Scientist: The target is a bacterial protein containing an RNase H type-1 domain, and our sequence may cover only one domain of it. The site is mostly helical surface, with a stretch of strand and a little loop. The binder is a nanobody of 124 residues.

The target sequence is: MKAHIYTDGAARGNPGPAGIGIVIKNEKKVLLEVSAFIGEATNNVAEYMALIRGLEEAIDLEEDEVEVFADSELMVKQIKDEYRVKNKGLLPLHYHVKSLIKKFKRFSISHIAREKNKRADNLANQGIDSML

The starting nanobody is: QVQLVESGGGLVQAGGSLRLSCAASGFIESLYYAGWYRQAPGKQRELVAAILFDDFIKYGDSVKGRFTISRGNAKNTVYLQMNSLSVEDTAVYYCARPRNFANFGFRESNFDYWGQGTQVTVSS

This is the structural model for those sequences.
């Protein structure tokens, strides 16, 4: 069955308090929402952590085909091998995403506009705010 | 305040096994990056193992092949399985976690949150 995964990472500072938001849904319903605080991180690290959590949850849900939507153009291009990952803090995250992707029969990732990712963004900020 | 709580320490005969657990409480919900350190009397604290993911793990040279670090399914717990213990493994074992994820170094100075420690004593 095909799942759509919306992810967003947020940080208040670079690095600063950071959160992740994930929505997993299929054509009929929302399967899962995640809102979590992840400590202090840069924006890019938070985006990768959100993607990793989303893929892990999809694997646990036994989804074998996934389409990811994220509003981080940098991360999307790095996962698609269009941009190199030069940042040492991102390399282990990038590698882990690549290993998770291999567990799906079919995987795609697309950049979407921030206004189309509002629920994931709200969940990421809710994760940070739950700390306060 | 973040608290890291170790458990599973104790007395064991040489050749035996122990499993240590580390759980986080407070504002950090996940232990994505965590490590185990140990300190024997009169010695410097040394890395035992650190984990970010199942495919990003580092072991200290003296424990490689005998100890295994792993993450629990709940993602807020990290385990250290210690096999083939010897008297040289006697130490206080500390769980540790960095405050931020900008750098995944294994130096002690990269870790900001520390547990109270759990004593492991290996008798001959």
């Amino acid at each position: 069955m095909k799942a759509h995964i919306y992810t967003d990472g947020a940080a208040r500072g670079n690095p600063g308090p950071a959160g992740i938001g994930i929505v997993i849904k299929n054509e009929k319903k929302v399967l899962l929402e995640v809102s979590a605080f992840i400590g202090e991180a840069t924006n890019n690290v938070a985006e990768y952590m959100a993607l990793i959590r989303g893929l892990e949850e999809a694997i646990d849900l036994e989804e074998d085909e996934v389409e990811v939507f994220a509003d981080s153009e940098l991360m999307v291009k790095q996962i698609k091998d269009e941009y190199r990952v030069k940042n040492k803090g991102l390399l282990p995250l990038h590698y882990h995403v690549k290993s998770l992707i291999k567990k799906f029969k079919r995987f795609s990732i697309s950049h979407i506009a921030r206004e189309k990712n509002k629920r994931a963004d709200n969940l990421a900020n809710q994760g940070i705010d739950s700390m306060l | 305040q973040v608290q890291l709580v170790e458990s599973g320490g104790g007395l064991v005969q040489a050749g035996g096994s122990l499993r240590l657990s580390c759980a986080a409480s407070g504002f950090i919900e996940s232990l994505y990056y965590a490590g185990w350190y140990r300190q024997a009397p009169g010695k410097q604290r040394e890395l035992v193992a650190a984990i970010l993911f199942d495919d990003f793990i580092k072991y200290g040279d003296s424990v490689k092949g005998r100890f295994t670090i792993s993450r629990g399914n709940a993602k807020n717990t990290v385990y250290l399985q210690m096999n083939s213990l010897s008297v040289e493994d006697t130490a206080v074992y500390y769980c540790a976690r960095p405050r931020n994820f900008a750098n995944f170094g294994f130096r002690e100075s990269n870790f900001d949150y520390w547990g109270q420690g759990t004593q492991v004593t290996v008798s001959s």

Colleague: All structures and binding outcomes here are computed, with no experimental test behind them. Numbering runs sequentially along each chain and follows no antibody scheme. Each round edits the nanobody and compares it with the baseline, the best design so far.

Scientist: The first round changes phenylalanine 53 to asparagine, in the CDR2 binding loop. Does the variant retain less affinity than the baseline?

Colleague: Yes, it is predicted to retain less. The binder's Phe53 rests against the target's Ile52, Leu93 and His96, a largely nonpolar helical patch. A small polar amide probably covers that patch poorly, though the variant has no reliable bound structure to inspect.

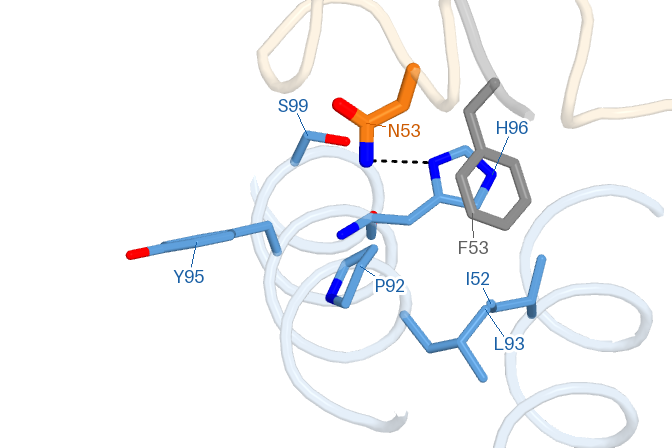
Phenylalanine 53 to asparagine, with the old side chain gray, the new one orange, and target Ile52, Leu93, His96 and their neighbors blue. Throughout, dashed lines are the polar contacts of just the one model drawn; some don't hold up in repeat predictions, and the text doesn't count them.

Scientist: Give a verdict on aspartate 55 to isoleucine, also in CDR2: tighter, looser or the same?

Colleague: About the same in the prediction, so the baseline stays. Asp55 lies against the target's Tyr95 and hydrogen-bonds to its His96 and Ser99. Isoleucine trades those bonds for packing against Tyr95 and His96, which may compensate. Elsewhere, binder Tyr32 reaches target Glu56, while binder Phe104 loses target Leu93.

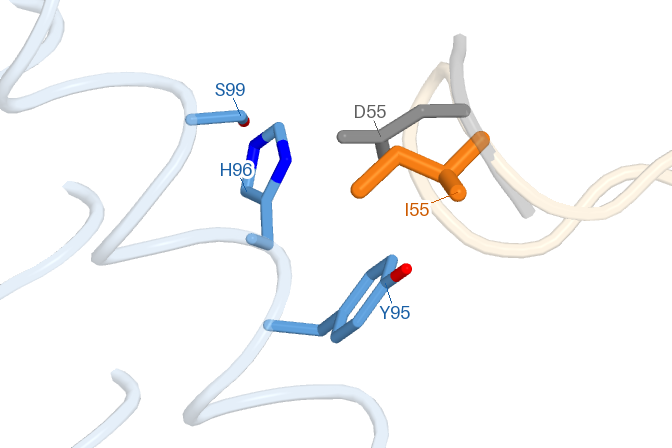
Aspartate 55 to isoleucine, beside target Tyr95, His96 and Ser99.

Scientist: Is binding diminished with phenylalanine 53 to asparagine plus phenylalanine 101 to isoleucine, in CDR3?

Colleague: Yes, predicted binding is diminished. Phe101 touches Ile38 on the target's strand, and its backbone hydrogen-bonds to that of target Glu40. The variant cannot be placed with confidence. Since Asn53 is already unfavorable alone, the isoleucine's own effect is unknown.

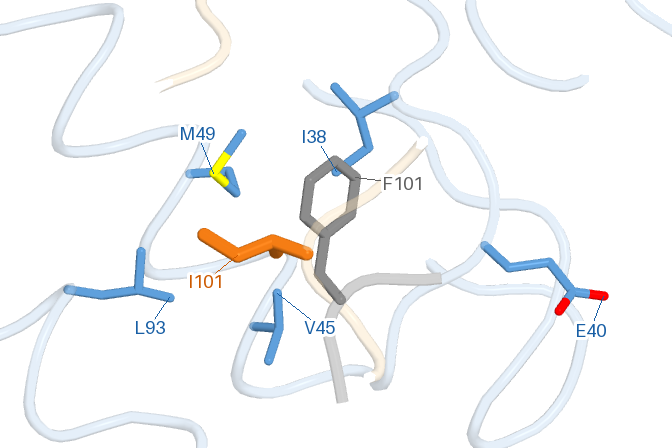
Phenylalanine 101 to isoleucine, with target residues including Ile38, Glu40 and Met49.

Scientist: Take aspartate 55 to glycine with phenylalanine 56 to tryptophan. Does that CDR2 variant hold less affinity?

Colleague: Yes, its computed affinity is lower, and its position on the target is uncertain. Glycine removes the side chain that meets the target's Tyr95, His96 and Ser99, while tryptophan enlarges the ring lying on target Pro92. This round cannot separate the two.

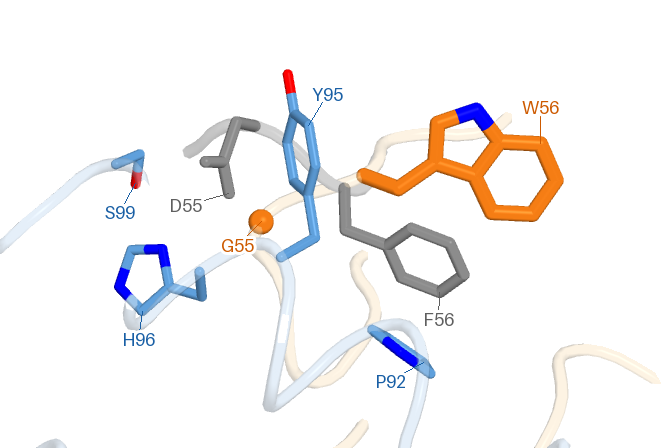
Aspartate 55 to glycine and phenylalanine 56 to tryptophan, overlaid on the earlier pose near target Pro92, Tyr95, His96 and Ser99.

Scientist: And phenylalanine 56 to isoleucine: tighter, looser or unchanged?

Colleague: Looser, as modeled, with no dependable new contacts to read. Aromatic faces stack well against proline, so Phe56 may suit the target's Pro92 in a way that a branched side chain cannot, however hydrophobic it is.

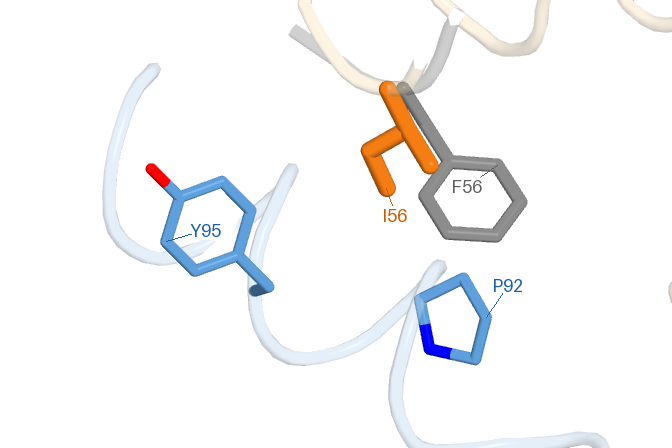
Phenylalanine 56 to isoleucine, beside target Pro92 and Tyr95.

Scientist: In CDR1, does glutamate 29 to valine diminish binding?

Colleague: Yes, it is expected to. Glu29 only grazes the target's Ala36 and Phe37, and the valine variant has no trustworthy placement. Such faint contacts do not explain the loss.

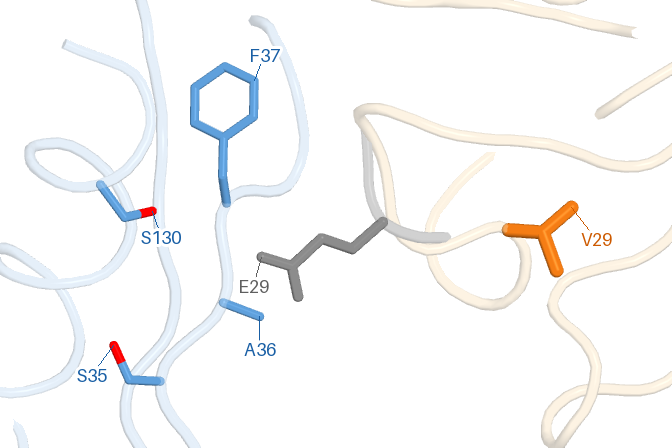
Glutamate 29 to valine, overlaid on the earlier pose near target Ser35, Ala36, Phe37 and Ser130.

Scientist: Is less affinity retained with glutamate 29 to leucine and aspartate 55 to threonine together?

Colleague: Yes, less is predicted. The pair removes negative charge both near the target's Phe37 and beside its His96. No convincing complex emerges, and this round alone cannot assign the loss to either edit.

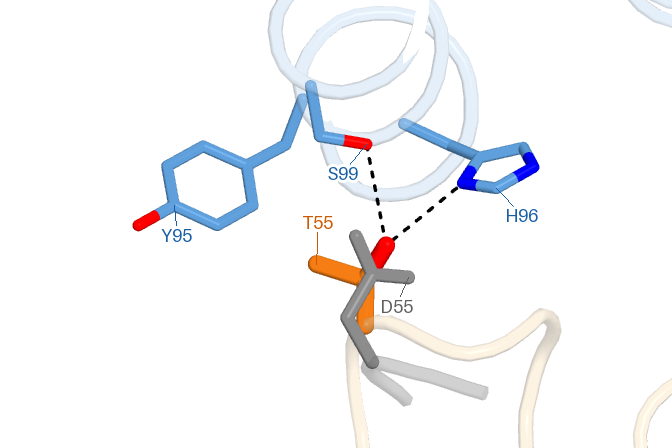
Aspartate 55 to threonine, near target Tyr95, His96 and Ser99.

Scientist: What is the verdict on glutamate 29 to methionine?

Colleague: Looser in the prediction, again without a clear binding mode. Methionine is long and unbranched like glutamate, so valine's shape is unlikely to be the whole problem. Charge or polarity may matter here, although the light touch on target Ala36 and Phe37 does not show why.

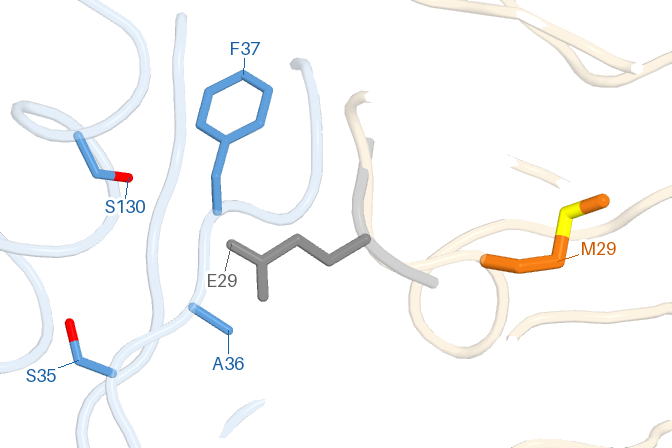
Glutamate 29 to methionine, overlaid on the earlier pose near target Ser35, Ala36, Phe37 and Ser130.

Scientist: Is binding diminished by aspartate 55 to glycine alone?

Colleague: Yes, modeled binding is diminished, and the complex is poorly defined. Aspartate and isoleucine both lean on the target's Tyr95. Glycine has no side chain to do so and may also make the loop too flexible. It could account for the earlier loss when paired with Trp56, leaving tryptophan's effect unresolved.

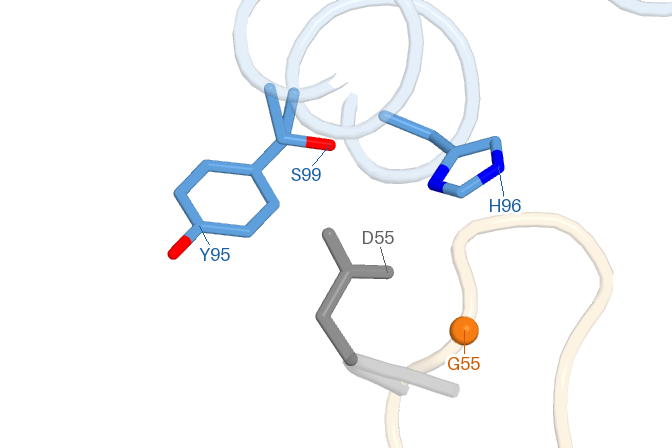
Aspartate 55 to glycine, overlaid on the earlier pose near target Tyr95, His96 and Ser99.

Scientist: Does phenylalanine 53 to glutamine leave less affinity than the baseline has?

Colleague: Yes, less by the computed estimate, with no secure placement. Glutamine reaches farther than asparagine but still ends in a polar amide, probably a poor substitute for a ring against the target's Ile52, Leu93 and His96.

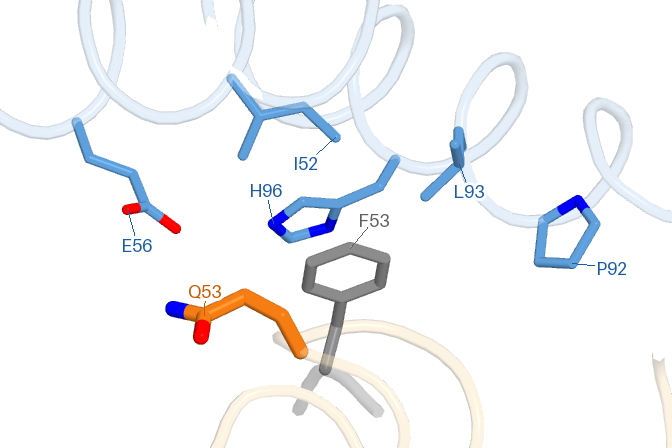
Phenylalanine 53 to glutamine, overlaid on the earlier pose among target residues including Ile52, Leu93 and His96.

Scientist: Tighter, looser or the same for phenylalanine 53 to aspartate?

Colleague: Looser is the prediction, and the new contacts are uncertain. Burying a charge against that same patch would probably be costly. All three smaller, polar replacements point to a need for nonpolar bulk.

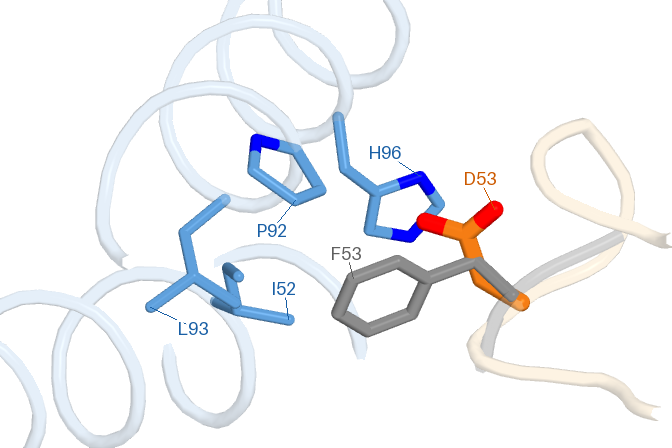
Phenylalanine 53 to aspartate, overlaid on the earlier pose near target Ile52, Pro92, Leu93 and His96.

Scientist: Does aspartate 55 to threonine, on its own, diminish binding?

Colleague: No, predicted binding is essentially undiminished, though no better, so Asp55 stays. Threonine keeps the contact with target Tyr95 without the hydrogen bonds to His96 and Ser99, and binder Tyr32 gains target Glu56. As with isoleucine, packing seems sufficient. That makes Leu29 the likelier culprit in the earlier pairing.

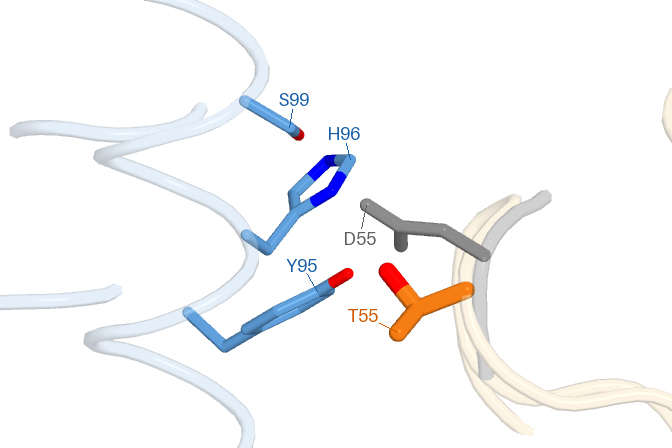
Aspartate 55 to threonine, beside target Tyr95, His96 and Ser99.

Scientist: In CDR3, does phenylalanine 104 to valine retain less affinity?

Colleague: Yes, it is expected to retain less, so the starting design remains the baseline. Phe104 spreads over the target's Gly89, Pro92 and Leu93. Glycine leaves room on a helix for a broad ring, and valine may be too short to fill it. The variant gives no reliable complex to confirm this.

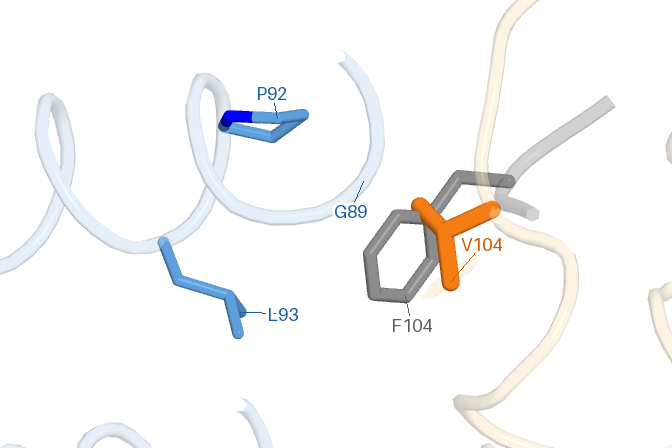
Phenylalanine 104 to valine, beside target Gly89, Pro92 and Leu93.

Scientist: Give a verdict on tyrosine 32 to glutamate in CDR1, together with phenylalanine 101 to tyrosine.

Colleague: Tighter, as predicted, and both edits enter the baseline. Glu32 touches the target's Met49 just as Tyr32 does. Tyr101 keeps the backbone hydrogen bond with target Glu40, but its packing shifts from Ile38 to Met49. Binder Ile28 takes over from Phe27 against target Phe37, and binder Asp55 now packs against target His96. The loops may be settling into a better fit, but neither edit can take the credit alone.

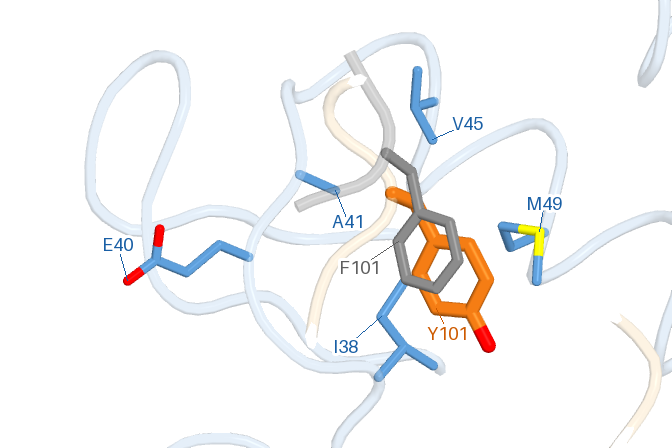
Phenylalanine 101 to tyrosine, with target residues including Ile38, Glu40 and Met49.

Scientist: Is binding diminished by asparagine 100 to serine, in CDR3?

Colleague: No, it is enhanced in the model, and Ser100 is carried forward. Asn100 presses against the target's Glu40, whereas serine only brushes it, and binder Ala102 gains contact with Pro15 in a target loop. The smaller side chain may give up a contact of its own while letting CDR3 sit better.

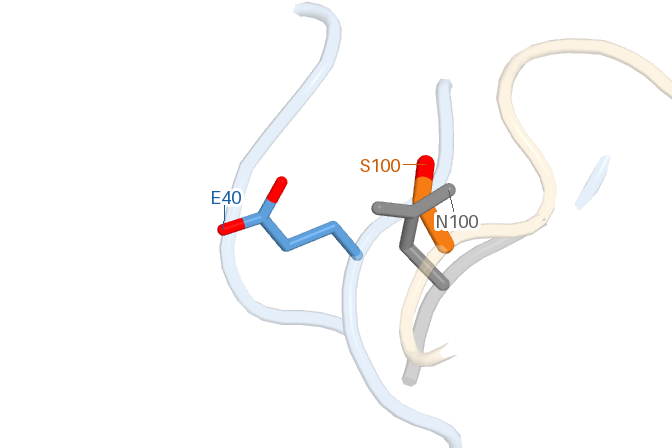
Asparagine 100 to serine, beside target Glu40.

Scientist: With serine 30 to arginine, in CDR1, does the nanobody retain less affinity?

Colleague: No, it is predicted to hold more, and Arg30 joins the baseline. Ser30 has no consistent target contact. Arginine forms a salt bridge with target Glu56 and lies against target Arg53. That brings like charges close, but the bridge and packing apparently outweigh the repulsion. Elsewhere in this comparison, binder Phe104 gains contact with target Pro92, and the binder's framework Lys75 loses contact with Glu56.

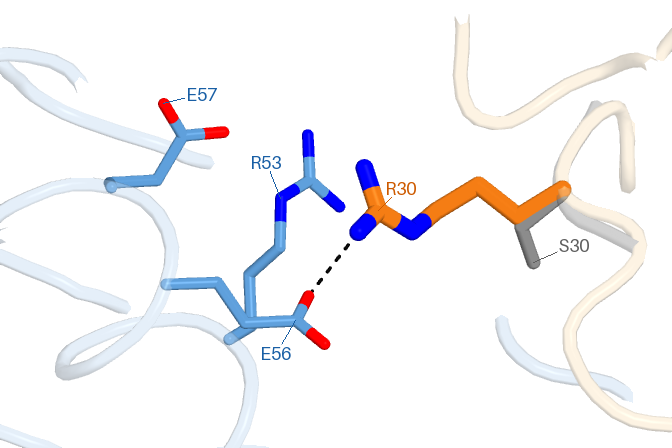
Serine 30 to arginine, beside target Arg53, Glu56 and Glu57.

Scientist: Tighter, looser or the same for aspartate 55 to glycine with phenylalanine 104 to tyrosine?

Colleague: Far looser by prediction, so neither is kept. Glycine removes Asp55's packing against target Tyr95 and His96 and its hydrogen bond to His96. Tyrosine adds a hydroxyl to the ring covering target Gly89, Pro92 and Leu93. The variant cannot be placed reliably. Glycine is unfavorable alone in the starting design, so it probably contributes, but tyrosine's share is unknown.

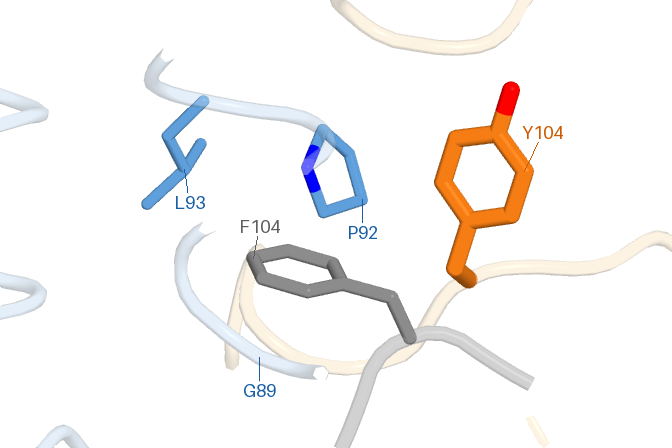
Phenylalanine 104 to tyrosine, beside target Gly89, Pro92 and Leu93.

Scientist: Which design comes out best overall?

Colleague: The one carrying Arg30, Glu32, Ser100 and Tyr101. Its predicted binding is far better than the start's, with moderate confidence in the modeled interface.

Its sequence is: QVQLVESGGGLVQAGGSLRLSCAASGFIERLEYAGWYRQAPGKQRELVAAILFDDFIKYGDSVKGRFTISRGNAKNTVYLQMNSLSVEDTAVYYCARPRSYANFGFRESNFDYWGQGTQVTVSS

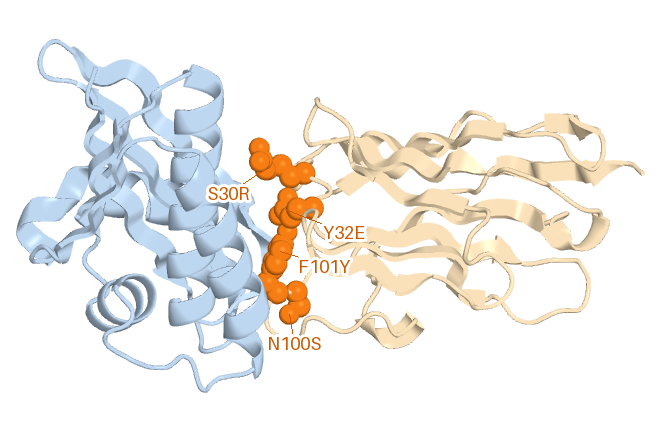
The whole final complex, with the target pale blue, the binder pale orange and side chains that differ from the start as orange spheres.

Scientist: So what does this target want from a binder?

Colleague: The predictions favor broad nonpolar rings over the helical patch around the target's Pro92 and Leu93, supplied by binder Phe53, Phe56 and Phe104, with Leu52 alongside. Binder position 55 seems to need a side chain against target Tyr95, and aspartate, isoleucine and threonine serve about equally.

Along the target's strand, binder Arg99 and Tyr101 make backbone hydrogen bonds with Glu40, Arg99 adds a salt bridge to it, and the small Ser100 is favored between them. Tyr101 is supported only together with Glu32. In the best design, binder Phe27 and Ile28 both cover target Phe37. Long positive side chains meet the target's acidic helix residues, Arg30 pairing with Glu56 and Lys75 with Asp60, though only Arg30 is tested by an edit.

The predictions argue against smaller polar residues at binder position 53, smaller branched ones at 56 and 104, glycine at 55, and hydrophobic replacements for Glu29, even though that residue hardly meets the target.